The binder covers a patch of the bacterial sulfur carrier protein ThiS made of strands, neighboring loops and a little helix, where charged side chains lie beside nonpolar ones. The binder is a nanobody, numbered sequentially along its chain, as is the target.

Target sequence: MPAILLNGEPHELAPDAAERTITRLLDTLGLKPQQVAVERNREIVPRASYPETTLEDGDQLEIVTFVGGG

Starting nanobody: QVQLVESGGGVVQPGRSLRLSCAASGSSFVIIIMGWYRQAPGKQRELVASIRITNGSINYADSVKGRFTISRDNSKNTMYLQMNSLKPEDTAVYYCYAHAIIIISDDEFRSSDYWGQGTQVTVSS

Computed backbone of the complex, before any changes:
Amino acid sequence: MPAILLNGEPHELAPDAAERTITRLLDTLGLKPQQVAVERNREIVPRASYPETTLEDGDQLEIVTFVGGG
Amino acid sequence: QVQLVESGGGVVQPGRSLRLSCAASGSSFVIIIMGWYRQAPGKQRELVASIRITNGSINYADSVKGRFTISRDNSKNTMYLQMNSLKPEDTAVYYCYAHAIIIISDDEFRSSDYWGQGTQVTVSS
């Protein structure tokens, strides 16, 4: 099982690449794209890229949620 | 933009203590990691201690374990380095460091690293 660090904690991902997108991760976490900023390996991922950005084993991901979004 | 301001450096005898402070200020940012680096004359800047704000995990250089303690206050924008049992080899300029996400607009963000100006710590007889 691929695994990432999500906000500093280990998080397992589905083995199928189509299920490892940032969009799918946010859905699993109950988060909406407009409520968050996502940083992958110390670089911001543009919101438009979430559906096509596939997470890989060893990625370091930070998800920040904003006040007022929910 | 984030500004980092260090304080607390000075000249002390071996075996004594100092406490460094770093205050982060600015608007529209979220800090992910804060830490302390040091640079002695003729050497590369090296990590001393860091804390990941999102989960509280702390990392120390082997050379300072058991002597230095990193901490932060409840505001989460000020951190401290308690330096006990100081040795001459701890002599360096100490820099505050932060990695932050900057909020440009509701759908535009930037990741950036920030450094303070540094504070001198000198340990000598």

Nothing here is measured: the structures are computed, and every effect on binding is judged from how a structure prediction model rates the interface. Each mutant is built from and compared with the reference, the best design so far. Replacements are always in the binder.

What does F109W do in CDR3? The mutant is far less likely to bind, by the model. Phe109 lies against the target's Ala37, Ile44 and Phe66. Tryptophan keeps these partners and reaches target Arg47, which also gains a salt bridge to binder Asp107. The added contacts do not explain the loss, though the larger ring may fit this nonpolar patch less comfortably.

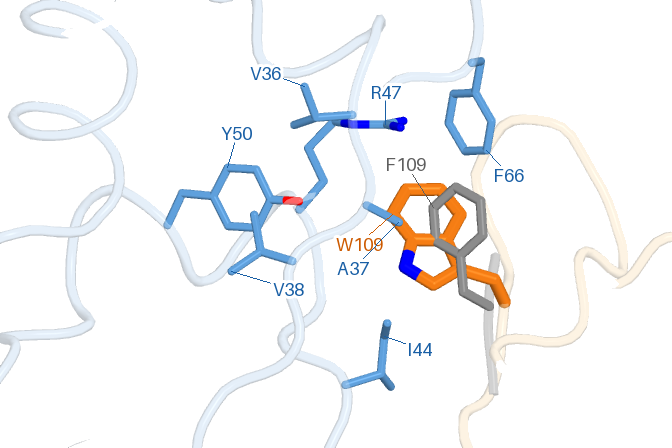
F109W beside target Ala37, Ile44, Arg47 and Phe66, with the old side chain gray, the new one orange and target residues blue. In every panel, a dashed line is a polar contact in that particular model; only those that persist from model to model count as bonds in the text.

How does D106E, also in CDR3, compare? Predicted affinity is essentially unchanged, and the reference stays. Both aspartate and glutamate hydrogen-bond to target Arg47 through the binder's backbone, so the length of the side chain plausibly matters little.

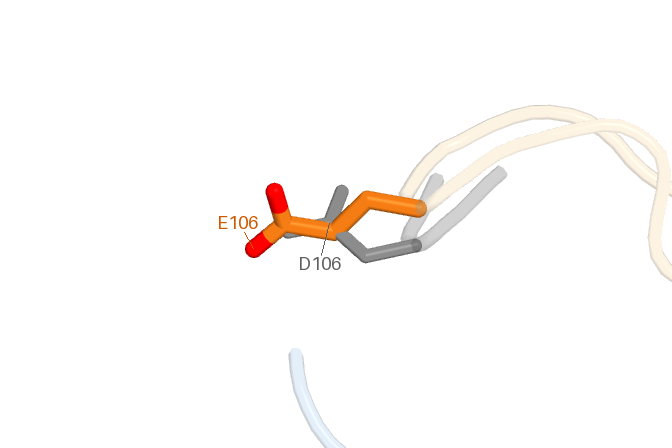
D106E, with no target residue near enough to be drawn.

What if V30I, H99R, D106E and S111T come together? The mutant is far inferior by the score. In the reference, Val30 of CDR1 touches target Val64, while His99 and Ser111 of CDR3 hydrogen-bond to target Glu39. The model cannot place the mutant reliably, so its contacts are unknown. D106E is harmless alone, which casts suspicion on the others without singling one out.

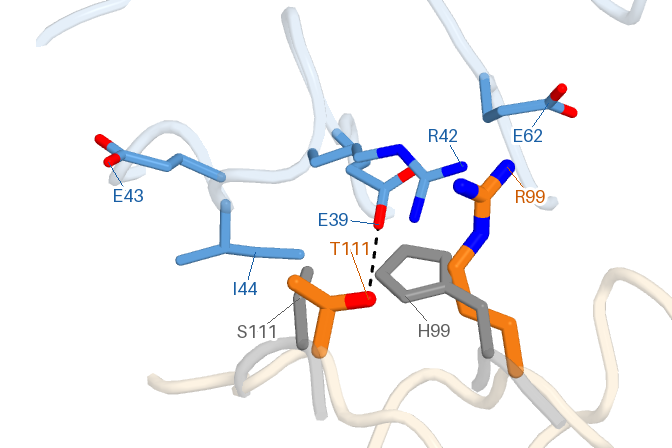
S111T and H99R near target Glu39, Arg42 and Ile44.

Does R110I matter in CDR3? By the model, binding is about as likely as before, and the replacement is not kept. Arginine and isoleucine both merely graze target Ile44, suggesting a peripheral position. Binder Ser111 gains contact with Ile44 and a hydrogen bond to the target's Arg42 backbone, to no evident benefit.

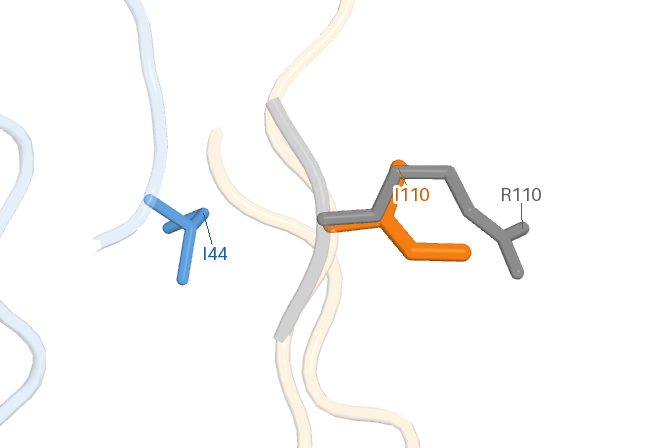
R110I beside target Ile44.

What follows from I101F, D106I, D107Y and F109L, all in CDR3? Together they are expected to reduce affinity sharply. Ile101 and Phe109 normally share target Ile44, and the two aspartates lie by target Arg47. The mutant has no dependable docked position. Reshaping the nonpolar contact or removing the acids near the arginine could each be responsible.

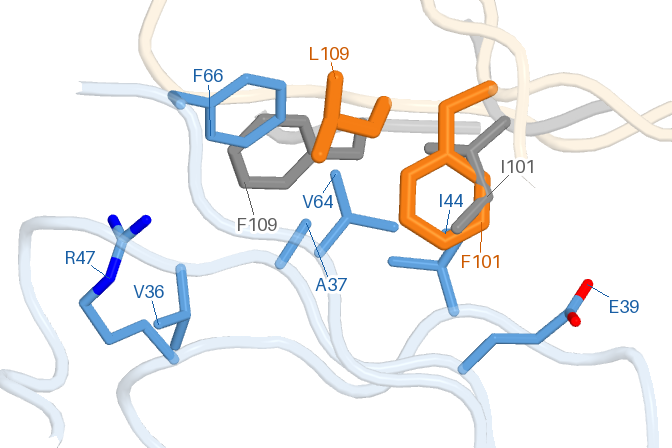
F109L and I101F among target Ala37, Ile44, Val64 and Phe66.

How does the pair I32R and S111P fare? It is much less likely to bind, by the model. Ile32 of CDR1 rests against target Glu62, and Ser111 hydrogen-bonds to target Glu39. Arginine might pair with a glutamate, but the complex is too uncertain to show that. Proline removes a hydroxyl and constrains the backbone, and either replacement could be at fault.

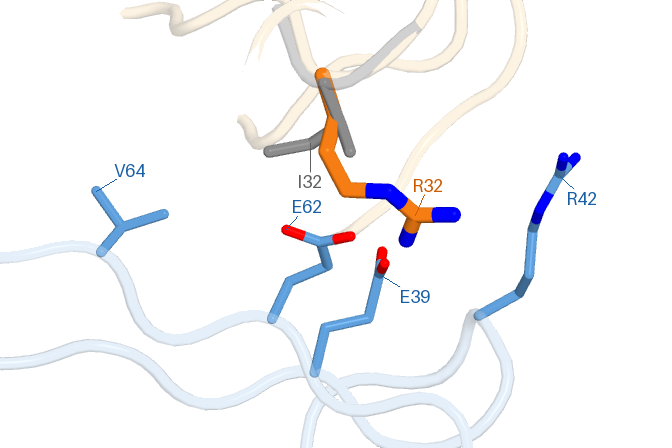
I32R near target Glu39, Arg42, Glu62 and Val64, with the mutant laid onto the reference's pose.

What is the effect of T54Y in CDR2? It is expected to enhance affinity, and the mutant becomes the reference. Thr54 hydrogen-bonds to target Glu62, whereas tyrosine gives up that bond and leans on target Asn7. The broader surface of the ring apparently outweighs a polar bond that water could also supply.

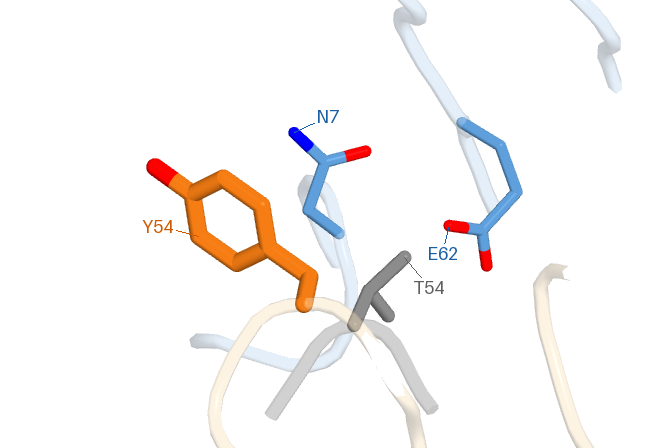
T54Y with target Asn7 and Glu62.

Where do R52Y, Y54L, I103M and R110K lead? This mutant is superior by the score, and all four replacements carry forward. In CDR2, Arg52 touches target Asn7 and Gly8 and forms a salt bridge with Glu62. Tyr52 lies against all three, hydrogen-bonding to Glu62 and the Gly8 backbone. Leu54 keeps the Asn7 contact and extends to target Glu62 and Val64. In CDR3, Met103 touches target Phe66 as isoleucine does, and Lys110 remains peripheral.

Elsewhere, binder Asn55 gains a hydrogen bond to the Gly8 backbone, binder Val30 and Ile101 reach Phe66, and binder Ser111 loses some contact with target Glu39. A closer CDR2 fit is a reasonable explanation, but no single replacement can take the credit.

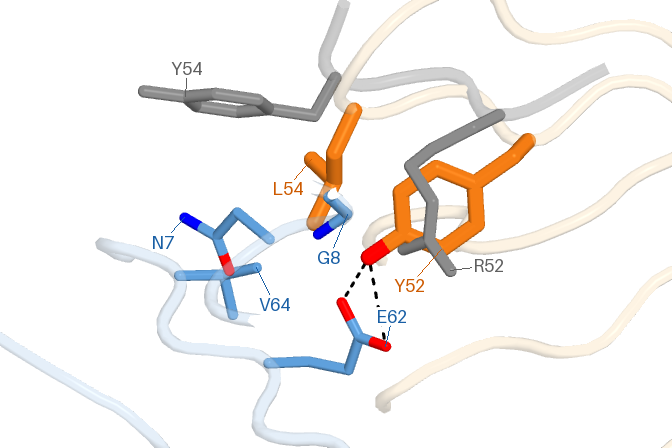
R52Y and Y54L with target Asn7, Gly8, Glu62 and Val64.

What does S57R do in CDR2? The prediction hardly moves, so serine stays. Ser57 has no consistent partner, and arginine only brushes target Gly8 and Glu9. Its charge complements the glutamate, but no salt bridge appears.

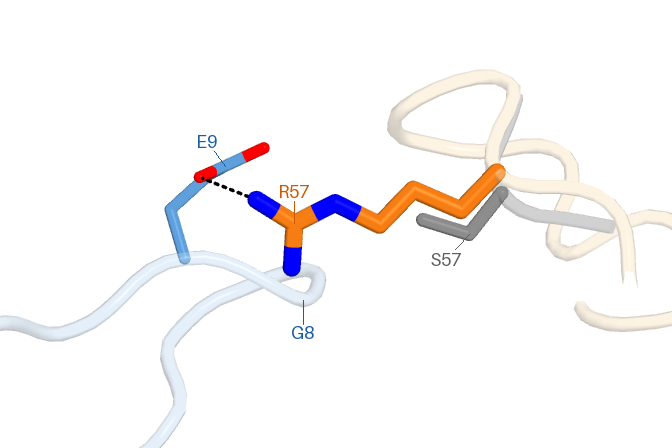
S57R near target Gly8 and Glu9.

How do L54Y and N55K act together in CDR2? They are expected to reduce affinity. Tyr54 retains target Asn7 but lacks leucine's contacts with Glu62 and Val64. Asn55 hydrogen-bonds to target Glu9 and the Gly8 backbone, while lysine simply rests against Glu9. Binder Ile101 picks up Val64, evidently too little compensation for a looser CDR2.

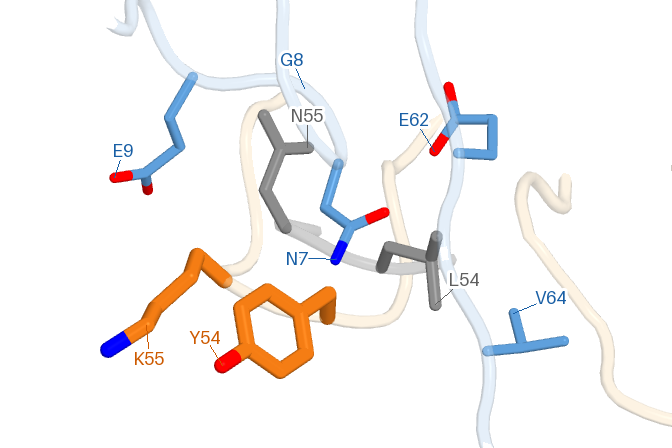
L54Y and N55K with target Asn7, Gly8, Glu9, Glu62 and Val64.

And N55K alone? It is inferior to the reference by the score. Lysine again trades asparagine's hydrogen bonds for simple contact with target Glu9, and binder Ile101 again reaches target Val64. Binder Tyr52 also loses its bond to the target's Gly8 backbone, and both Tyr52 and Leu54 lose packing against target Glu62. The short amide seems to hold its neighbors in place. Since N55K suffices for a loss, the previous result cannot be pinned on L54Y.

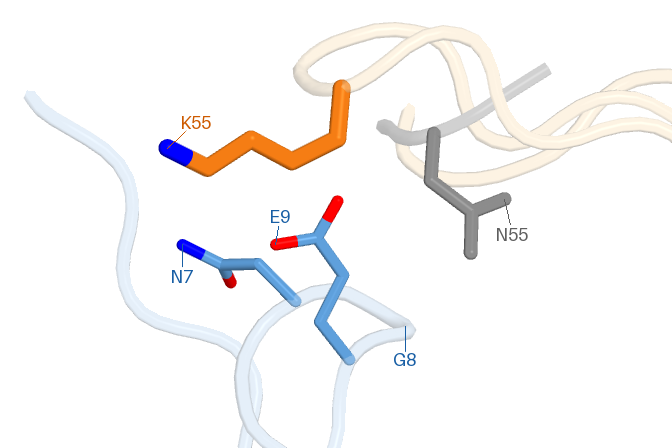
N55K beside target Asn7, Gly8 and Glu9.

What comes of V30I with S111L? The model finds binding far less likely. In the reference, Val30 touches target Val64 and Phe66, while Ser111 sits against target Ile44 and hydrogen-bonds to Glu39 and the Arg42 backbone. The mutant yields no trustworthy arrangement. Leucine is both bulkier than serine and without its hydroxyl, but this pair alone cannot assign a cause.

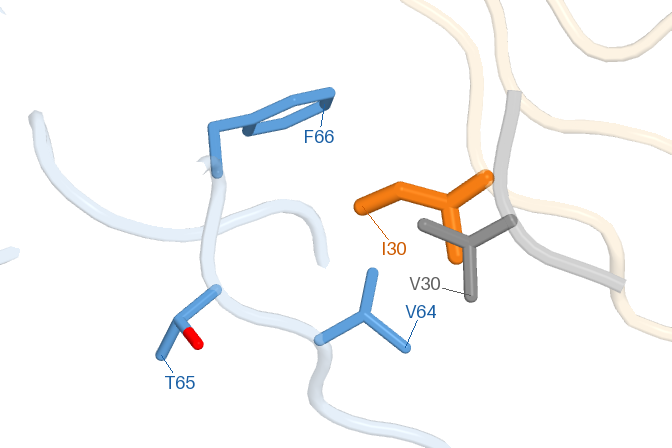
V30I near target Val64, Thr65 and Phe66.

What about V30Y, M103S, D106Q and S111K? The set is expected to reduce affinity greatly. Val30 and Met103 normally flank target Phe66, and Asp106 meets target Arg47, but the model cannot settle where the mutant sits. Ser103 offers less nonpolar surface, and Lys111 puts a long chain in a small residue's place. Either could contribute, as could the other replacements.

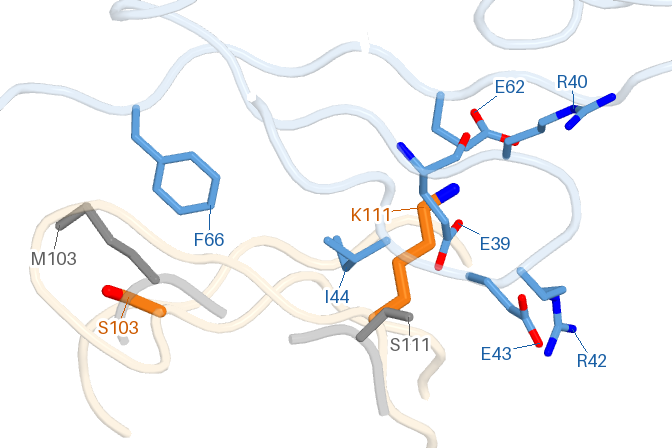
S111K and M103S with target Glu39, Arg42, Ile44 and Phe66, the mutant laid onto the reference's pose.

How does the combination V30F, I33Q, L54Y and M103I rank? It is inferior by the score. Phe30 keeps target Val64 and Phe66, Ile103 keeps Phe66, and position 33 in CDR1 still only skims target Arg42. Tyr54 again lacks leucine's contacts with target Glu62 and Val64. Binder His99 gains a hydrogen bond to Arg42, but binder Ile101 loses Phe66 and Phe109 loses a contact with target Arg47. Thinner packing may explain the decline, though no replacement is isolated.

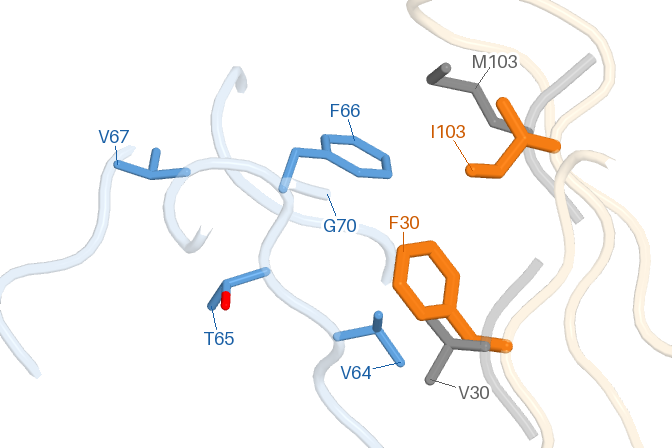
V30F and M103I near target Val64, Thr65 and Phe66.

What does S111R do by itself? The mutant is far less likely to bind, by the model, and has no credible pose. Serine's place among target Glu39, Arg42 and Ile44 may be too tight for arginine, whose charge would also approach Arg42. Crowding would fit the poor results of the other mutants that enlarge position 111.

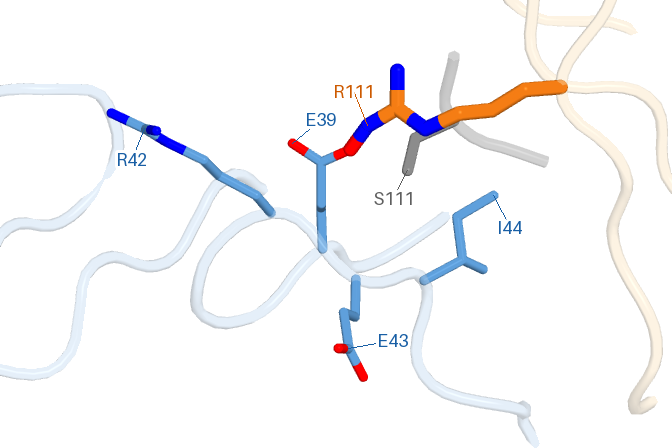
S111R among target Glu39, Arg42, Glu43 and Ile44.

What happens when V30I is paired with S111A? The pair is expected to enhance affinity and becomes the reference. Ile30 keeps target Val64 and Phe66. Ala111 keeps target Ile44 while giving up serine's hydrogen bonds, and binder Phe109 loses its contact with target Arg47. These contacts do not explain the gain, and either replacement may supply it. However, this mutant differs from the V30I and S111L mutant only at position 111, so leucine accounts for that loss. Small size appears to matter more there than hydrogen bonding.

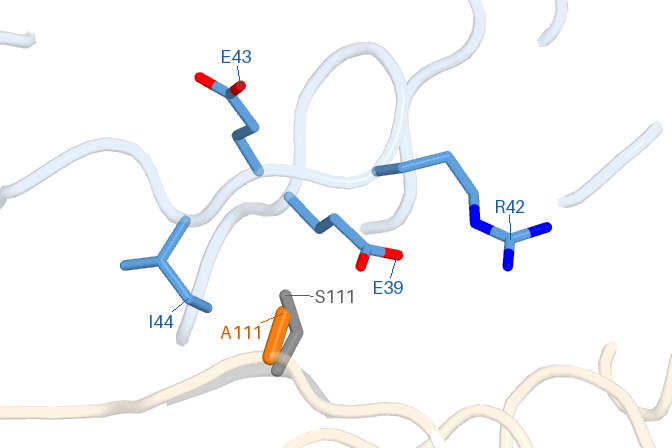
S111A among target Glu39, Arg42, Glu43 and Ile44.

What does I33E change? By the score it is level with the reference, and it is not kept. Isoleucine scarcely reaches target Arg42, whereas glutamate forms a salt bridge with it. The cost of drawing charges out of water may cancel the attraction.

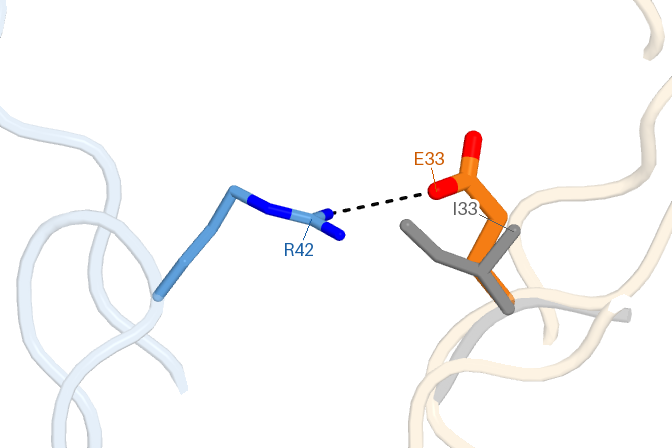
I33E beside target Arg42.

The best design overall is thus the V30I and S111A mutant, which also carries R52Y, T54L, I103M and R110K relative to the start. By the model, it is far more likely to bind than the starting nanobody, and its interface is predicted with confidence.

Final nanobody: QVQLVESGGGVVQPGRSLRLSCAASGSSFIIIIMGWYRQAPGKQRELVASIYILNGSINYADSVKGRFTISRDNSKNTMYLQMNSLKPEDTAVYYCYAHAIIMISDDEFKASDYWGQGTQVTVSS

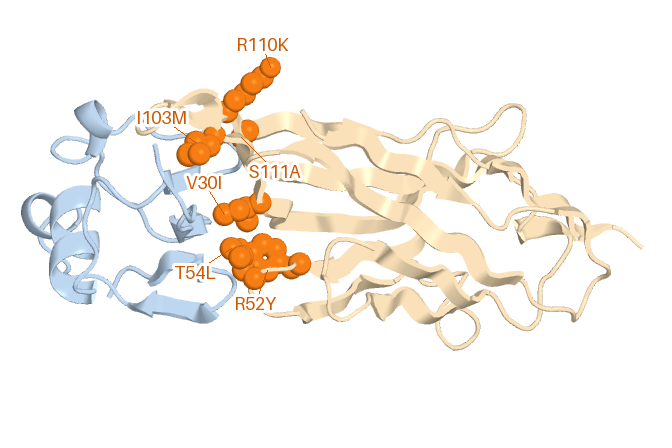
The whole final complex, with the target pale blue, the binder pale orange and side chains that differ from the start as orange spheres.

On this target, the predictions favor nonpolar cover over Ala37, Ile44, Val64 and Phe66, supplied by binder Ile30, Ile101, Met103 and Phe109, with phenylalanine preferred to tryptophan at 109. Around target Asn7, Gly8, Glu9 and Glu62, they favor the combination of Tyr52, Leu54 and a hydrogen-bonding Asn55, with Ile32 also against Glu62. Binder His99 bonds to target Glu39, Tyr97 and Asp113 engage Arg42, and the backbone of Asp106 meets Arg47, although the need for these bonds is not tested in isolation.

Position 111 is best kept small, as alanine or serine. The predictions argue against leucine or arginine there and against lysine at 55. The replacements tried singly at 33, 57, 106 and 110 make little difference, and an opposite charge beside a charged target residue is no guarantee of better predicted affinity.